# Reshaping an antibody interface against a cold shock protein

The target was a cold shock protein from Halobacteria: MAKGTVDFFNDTGGYGFIETEDADDDVFFHMEDIGGPDLEEGQELEFEIEQAPKGPRATNVERL

The starting binder was an antibody Fv: VH: EVQLVESGGGLVQPGGSLRLSCAASGFTIYDYELDWVRQAPGKGLEWVADVYDKENLSIYNQRFKGRFTLSVDRSKNTLYLQMNSLRAEDTAVYYCAREDSEDPRFEYWGQGTLVTVSS VL: DIQMTQSPSSLSASVGDRVTITCKASQDIDSKLAWYQQKPGKAPKLLIYSASTLQTGVPSRFSGSGSGTDFTLTISSLQPEDFATYYCQQLGSWIWTFGQGTKVEIK

Computed backbone of the complex, before any changes:
């Protein structure tokens, strides 16, 4: 399980990026994978990193 | 036969808005990722944004965040790029491309449409 | 964002020459790199994807190599139709970037 914080997200676009020391680049997440309302930049997350065709993606995402 | 045809380019004043269209044929755009790529006169290629309608996902180059918005009309099999608050540096040929999601690459491109932002 | 640096920015060559263009990524992108050819007034044309896989219909004189951060496009014997601008593109970080281009001109 990796940990990080929401660095950026786009509600209309349905995605965001997690800043983490557990990867060389920011990790992509789909907004539908987080659940819950009112996401903010800086939200702490726990997740697994999957290497998807377009790059690293967060799965099993939980708000901390 | 896969085809992408861009339209909607033209001359617009700074601060103005323009909507580009990318009409797709030979495939259903719902099932594929589509991209906008631009090229300023005499300059290189710059990725603008992509959409994957099936996943309700639209990813933007952050340099254009808030000014450019993607949308899809499934009934017309057409991708749109809404461009607002246009600036001189947005002057470019805008290409639509289809990407392969398993081995990412831009195999199919339209011919491009020219946007000129000038006083 | 991953920066892609191509070298050289331009070169002059004769028909029959071996041409080598390099592309360097600011971070490891594995083999997730494509090469495109573009002629004036035309859309880019895909040559190579996944660093070394030749696109269907592209002549075998084109080849790509590399992984990680350092990539090379080679034209083994330059033909008149190969005078164009070449771009690399990284496809390994959700936010895609192109190299600045290499113009290949007739000597």
């Amino acid at each position: 399980m990796a940990k990080g914080t929401v660095d950026f997200f786009n509600d209309t676009g349905g995605y965001g990026f997690i800043e983490t020391e557990d990867a060389d680049d920011d990790v992509f997440f789909h907004m539908e994978d987080i659940g819950g309302p009112d996401l903010e930049e800086g939200q702490e997350l726990e997740f697994e990193i999957e290497q998807a065709p377009k790059g690293p993606r967060a799965t099993n995402v939980e708000r901390l | 036969e896969v085809q992408l045809v861009e339209s909607g380019g033209g001359l617009v004043q700074p601060g103005g808005s323009l909507r580009l269209s990318c009409a797709a044929s030979g495939f259903t755009i719902y099932d594929y990722e589509l991209d906008w790529v631009r090229q300023a006169p005499g300059k290189g290629l710059e990725w603008v944004a992509d959409v994957y309608d099936k996943e309700n996902l639209s990813i933007y180059n952050q340099r254009f965040k808030g000014r450019f918005t993607l949308s899809v009309d499934r009934s017309k099999n057409t991708l749109y790029l809404q461009m607002n608050s246009l600036r001189a540096e947005d002057t470019a040929v805008y290409y639509c491309a289809r990407e392969d999601s398993e081995d990412p690459r831009f195999e199919y491109w339209g011919q491009g449409t020219l946007v000129t932002v000038s006083s | 964002d991953i920066q892609m640096t191509q070298s050289p920015s331009s070169l002059s060559a004769s028909v029959g020459d071996r041409v080598t263009i390099t592309c360097k990524a600011s971070q490891d992108i594995d083999s997730k790199l494509a090469w495109y050819q573009q002629k004036p007034g035309k859309a880019p044309k895909l040559l190579i994807y996944s660093a070394s896989t030749l696109q269907t219909g592209v002549p075998s004189r084109f080849s790509g190599s590399g992984s990680g951060t350092d990539f090379t496009l080679t034209i083994s014997s330059l033909q008149p139709e190969d005078f164009a601008t070449y771009y690399c593109q990284q496809l390994g970080s959700w936010i895609w970037t192109f190299g600045q281009g290499t113009k290949v001109e007739i000597k």

The site combined an aromatic patch on the target's strands, made of Y15, F17, F28 and H30, with a loop carrying P53 and K54. Heavy L57 and I59 in CDR-H2 and light W94 and I95 in CDR-L3 covered the patch. Target K54 lay against light W94 and W96 and formed salt bridges with heavy E33, D50 and E99.

Binder residues are labelled heavy or light, and numbering runs sequentially along each chain. Every structure and outcome here was computed, and none was measured.

## 1. Heavy L57->M and light K32->Y

The first variant paired heavy L57->M with light K32->Y and came out far behind the starting design in the prediction. The leucine had rested on target Y15, F28 and H30, while the CDR-L1 lysine had hydrogen-bonded to the backbone of target A52 and P53. The variant could not be placed reliably on the target, so its contacts were unknown, and neither substitution could be blamed alone.

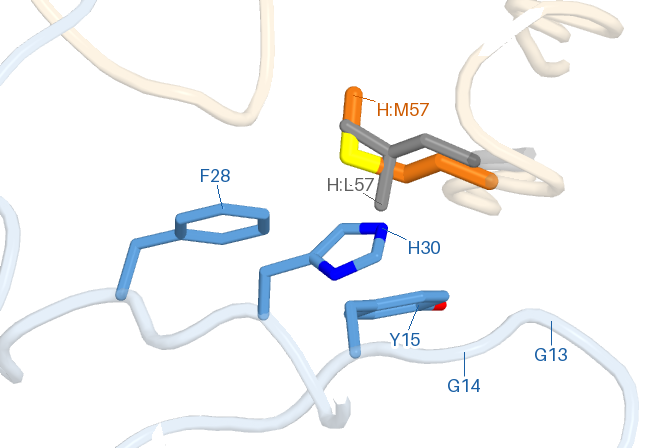
Heavy L57->M near target Y15, F28 and H30, with the old side chain gray, the new one orange and target residues blue. In every panel, a dashed line is a polar contact in that particular model; some don't hold up in repeat predictions, and the text doesn't count them.

## 2. Light S93->W

Light S93->W, in CDR-L3, came out ahead in the prediction and became the running best. Serine had offered a main-chain hydrogen bond with target K54. Tryptophan instead lay against target F17, D25 and P56 and hydrogen-bonded to the backbone of D26. The extra buried surface probably outweighed the loss of both the serine's bond and one from light W94 to the backbone of target G55.

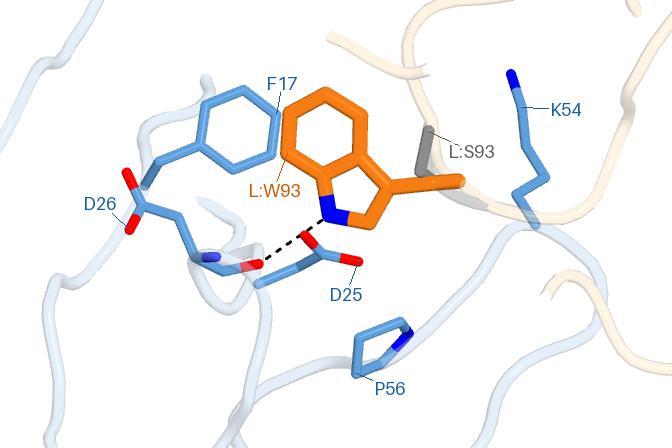
Light S93->W with target F17, D25, D26, K54 and P56.

## 3. Heavy S58->N and light G92->R

Combining heavy S58->N with light G92->R left the variant far behind the running best. The CDR-H2 serine had bonded backbone to backbone with target G13, and the CDR-L3 glycine had only grazed target K54 and G55. No dependable pose emerged. Arginine may have crowded the loop or been repelled by target K54, but its effect was not isolated.

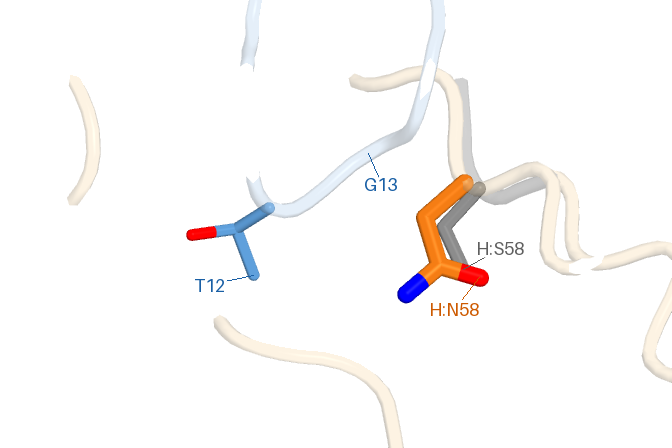
Heavy S58->N, overlaid on the earlier design's pose, beside target T12 and G13.

## 4. Heavy L57->F and heavy I59->R

With heavy L57->F and I59->R, the design fell far behind in the prediction. Both original side chains had sat on target Y15 and F28, and their replacements gave no trustworthy arrangement of the complex. A rigid ring and a charged group together may have fitted poorly where branched aliphatic residues had covered the aromatics.

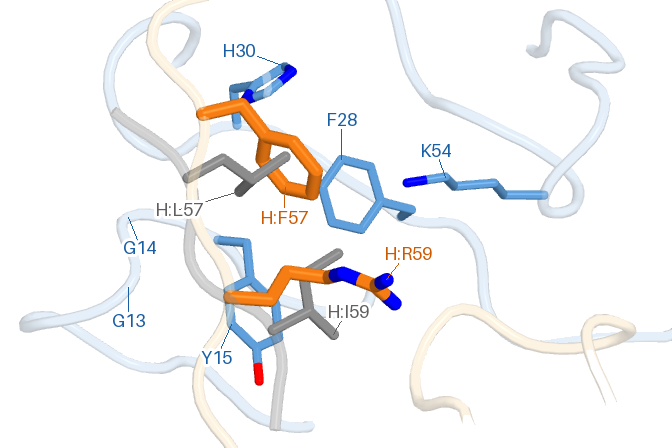
Heavy L57->F and I59->R with target Y15, F28, H30 and K54.

## 5. Heavy I59->D

Heavy I59->D alone came out far behind. Isoleucine had covered target Y15 and F28, whereas with aspartate the binding mode was uncertain. A carboxylate is costly to strip of water and gains little from aromatic faces. The likely need was for a nonpolar side chain, which also fitted the result with arginine here.

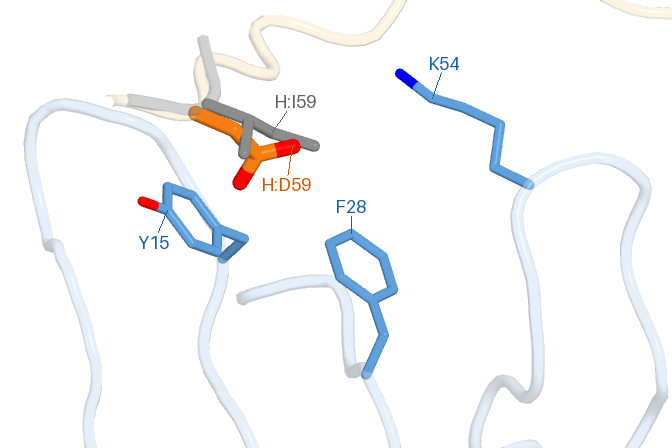
Heavy I59->D, superposed on the earlier design's pose, with target Y15, F28 and K54.

## 6. Heavy L57->T and light G92->S

The prediction put heavy L57->T with light G92->S far behind the running best. Leucine had contacted target Y15 and F28, and glycine had skirted target K54 and G55, but the new complex was too uncertain to read. Reduced hydrophobic cover, a less flexible CDR-L3, or both could have been responsible.

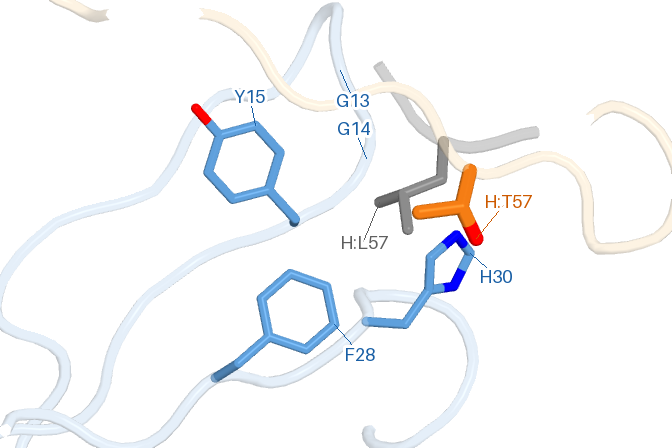
Heavy L57->T beside target Y15, F28 and H30.

## 7. Light L91->A and light W96->A

Two CDR-L3 truncations, light L91->A and W96->A, came out behind. Light position 91 brushed target P53 and K54 with either residue, but alanine at 96 lost the tryptophan's packing on K54. Heavy P104 picked up contact with that lysine, light W93 traded its hydrogen bond to target D26 for packing, and light W94 came off target P56. Removing a wall beside the lysine was a plausible cost, although the substitutions were not separated.

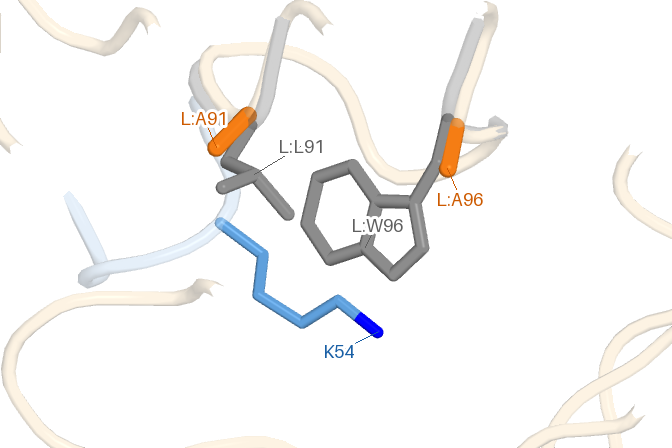
Light L91->A and W96->A around target K54.

## 8. Heavy L57->Y and light W96->Y

A variant carrying heavy L57->Y and light W96->Y finished behind in the prediction. Heavy Y57 lay on target F28 and H30, where leucine had met Y15 and F28. Light Y96 kept the packing against target K54 and added a hydrogen bond to it, and heavy N56 gained hydrogen bonds to target H30 and E32. These contacts did not readily explain the setback.

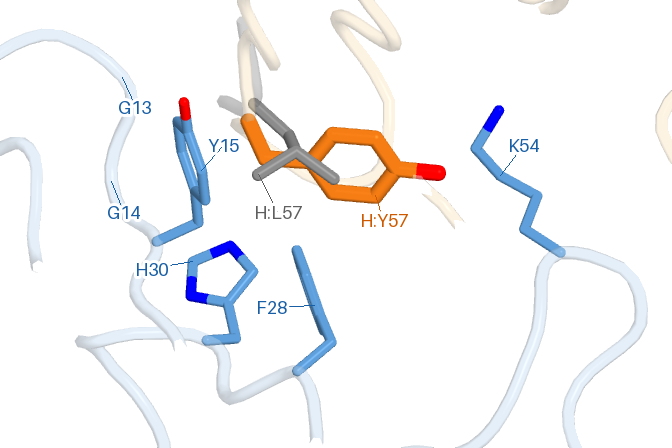
Heavy L57->Y among target Y15, F28, H30 and K54.

## 9. Heavy E33->W and heavy N56->R

Heavy E33->W and N56->R together came out far ahead, and both were carried forward. In CDR-H1, tryptophan replaced a salt bridge to target K54 with packing against it. In CDR-H2, arginine made only glancing contact with target G13, G14 and E32, much as asparagine had, while neighbouring heavy L57 gained packing on target G14 and H30.

Lysine has a long hydrocarbon stem, and with heavy D50 and E99 available to pair with its charge, a ring may have been worth more than another acid. Both substitutions also made the binder less negative toward an acidic target. Neither could be credited alone.

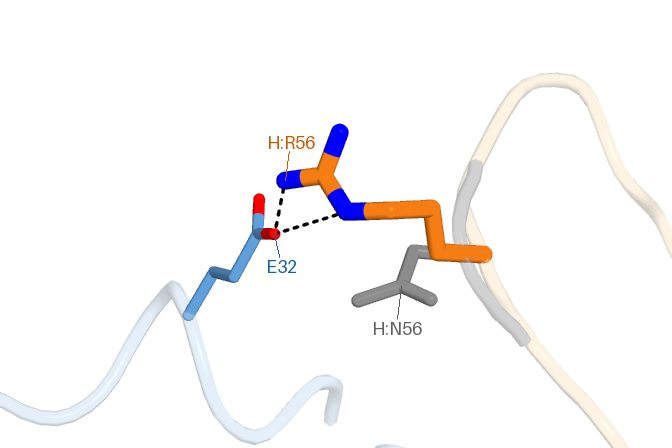
Heavy N56->R near target E32.

## 10. Light L91->K

Light L91->K landed behind the new running best. Where leucine had hardly reached target P53, lysine hydrogen-bonded to its backbone, and light W94 regained its bond to target G55. However, light W93 lost its packing on target F17 and its bond to D26, and light W96 came away from target K54. The new polar contact seemed to come at the expense of the surrounding tryptophans.

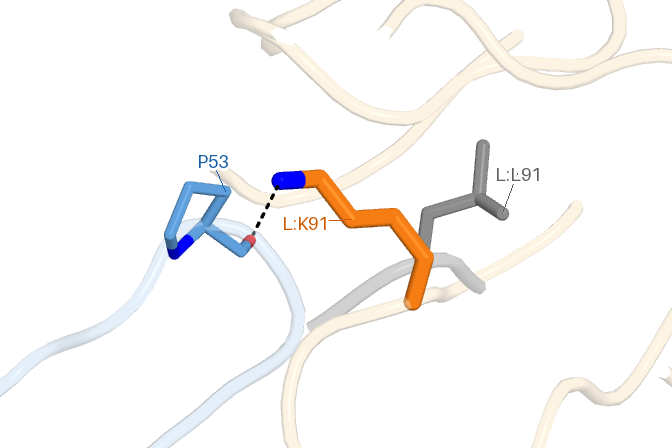
Light L91->K next to target P53.

## 11. Heavy D50->Y and heavy S58->D

The CDR-H2 pair heavy D50->Y and S58->D came out far behind in the prediction. Tyrosine gave up the salt bridge to target K54 and scarcely contacted it, while aspartate at heavy 58 preserved the main-chain bond with target G13. The missing salt bridge was the obvious suspect, though the new charge at 58 could have contributed.

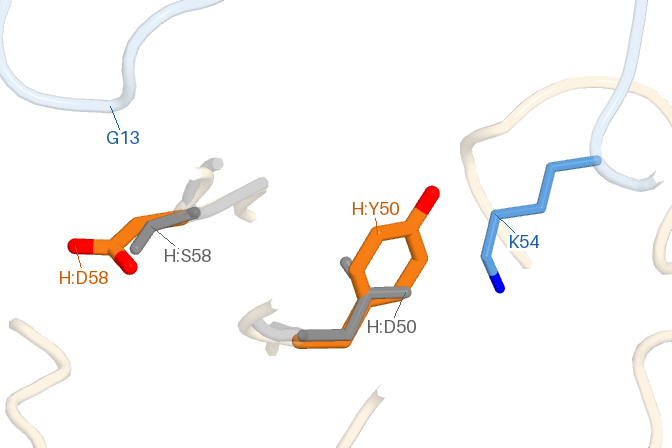
Heavy S58->D and D50->Y with target G13 and K54.

## 12. Light W93->I

Substituting light W93->I put the design behind. Isoleucine still touched target D25, but it lacked the tryptophan's packing on F17 and P56 and its hydrogen bond to the D26 backbone. Hydrophobicity alone appeared insufficient without the reach and the donor group of an indole.

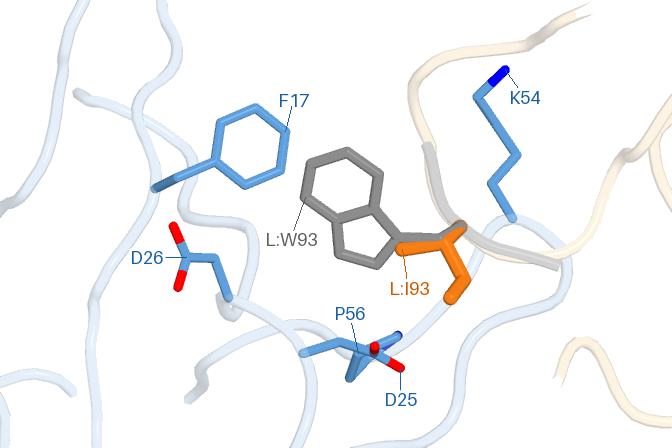
Light W93->I with target F17, D25, D26 and P56.

## 13. Heavy E55->S and light W93->R

Heavy E55->S with light W93->R ended far behind the running best. The CDR-H2 serine kept a backbone hydrogen bond to target H30 but lost the glutamate's salt bridge to target R57. Light R93 merely skimmed target D25, K54 and P56, replacing none of the tryptophan's packing. Light Q27 also lost a hydrogen bond to target D25, although light W94 recovered its bond to target G55. Either substitution could have driven the decline.

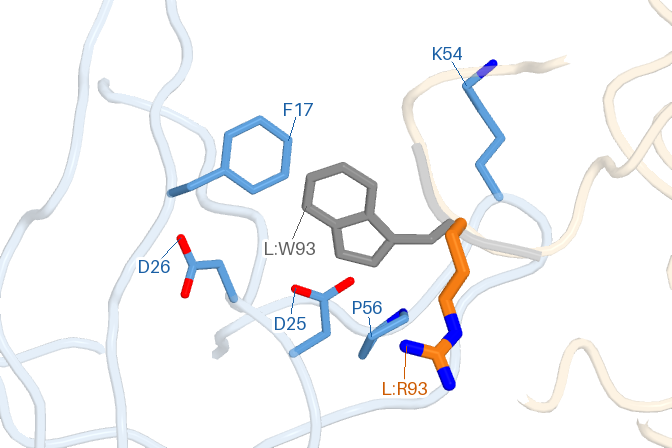
Light W93->R beside target F17, D25, D26, K54 and P56.

## 14. Heavy S58->G and heavy P104->T

In the prediction, heavy S58->G plus P104->T came out behind. Glycine maintained the main-chain bond with target G13, but threonine in CDR-H3 only grazed target P53 and K54, against which proline had nestled. Looser packing may have mattered, as may the flexibility that both substitutions added to their loops.

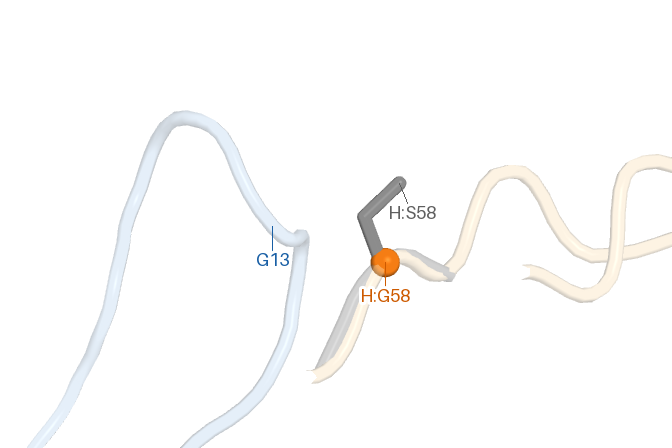
Heavy S58->G next to target G13.

## 15. Heavy S58->R and light Q27->S

Heavy S58->R and light Q27->S moved the design ahead, and both entered the running best. Arginine retained the main-chain bond with target G13 and added a hydrogen bond to the backbone of T12. In CDR-L1, serine bonded to target D25 as glutamine had. The T12 bond offered a reasonable explanation, but the arginine was never tested alone.

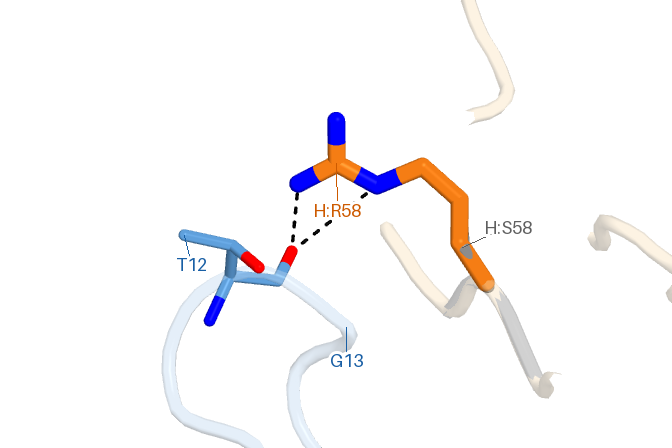
Heavy S58->R alongside target T12 and G13.

## 16. Heavy R58->S and light W93->S

Restoring two starting residues, through heavy R58->S and light W93->S, left the variant behind. The bond to target T12 disappeared, as did the tryptophan's contacts with target F17, D25, D26 and P56. Light S93 and W94 resumed their original bonds to the backbone of target K54 and G55, respectively, which apparently did not compensate.

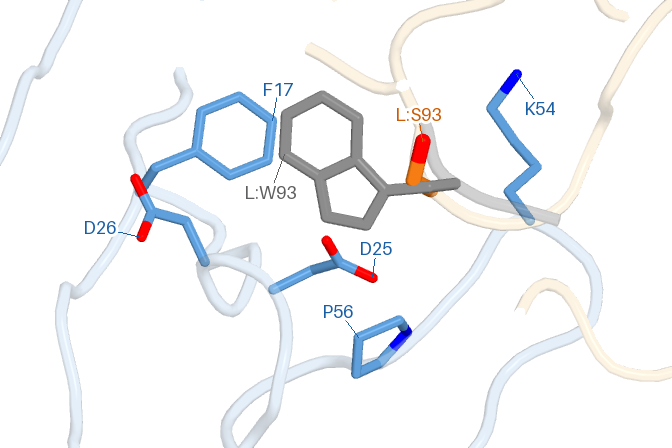
Light W93->S with target F17, D25, D26, K54 and P56.

## 17. Heavy L57->T

On its own, heavy L57->T came out behind in the prediction. Threonine stayed on target F28 and hydrogen-bonded to H30, but gave up the leucine's packing on G14 and H30. A polar bond seemed a poor exchange for nonpolar cover on this patch.

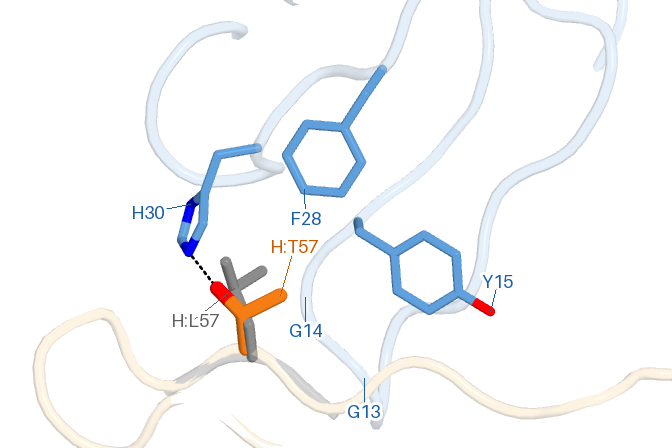
Heavy L57->T near target G14, Y15, F28 and H30.

## The best design

Variant 15 was the overall best and came out far ahead of the start, with a confidently predicted interface. It carried heavy E33->W, N56->R and S58->R, along with light Q27->S and S93->W.

Its sequence was: VH: EVQLVESGGGLVQPGGSLRLSCAASGFTIYDYWLDWVRQAPGKGLEWVADVYDKERLRIYNQRFKGRFTLSVDRSKNTLYLQMNSLRAEDTAVYYCAREDSEDPRFEYWGQGTLVTVSS VL: DIQMTQSPSSLSASVGDRVTITCKASSDIDSKLAWYQQKPGKAPKLLIYSASTLQTGVPSRFSGSGSGTDFTLTISSLQPEDFATYYCQQLGWWIWTFGQGTKVEIK

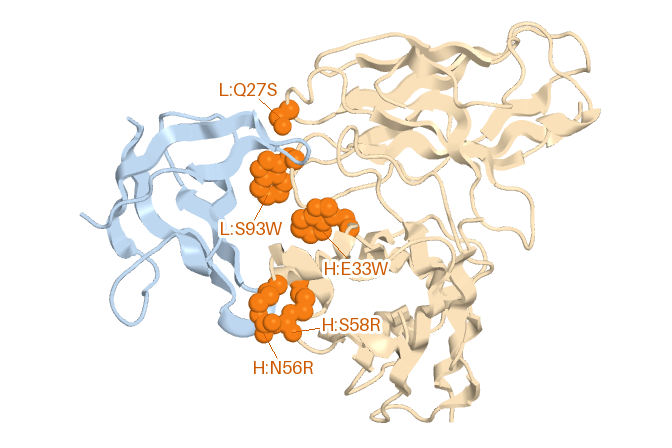
The whole final complex, with the target pale blue, the binder pale orange and side chains that differ from the start as orange spheres.

## What this target wanted from a binder

The predictions favored nonpolar cover over the target's aromatic patch, supplied by heavy L57 and I59 and by light W94 and I95, though the latter pair was never varied. At light 93 they preferred tryptophan, which spanned target F17, D25 and P56, to serine or isoleucine.

Around target K54, they favored acids at heavy 50 and 99 within a lining of heavy W33, heavy P104 and light W94 and W96. At the rim, the best design used heavy E55 against target R57, heavy R58 against the backbone of target T12 and G13, and light S27 against target D25. Support for these residues came from paired substitutions or modelled contacts alone.

The clearest things to avoid were aspartate at heavy 59, threonine at heavy 57 and lysine at light 91. Every variant that replaced heavy L57, light G92 or light W96 fell behind, mostly in combination with another change. An added hydrogen bond was generally not favored when it cost existing packing.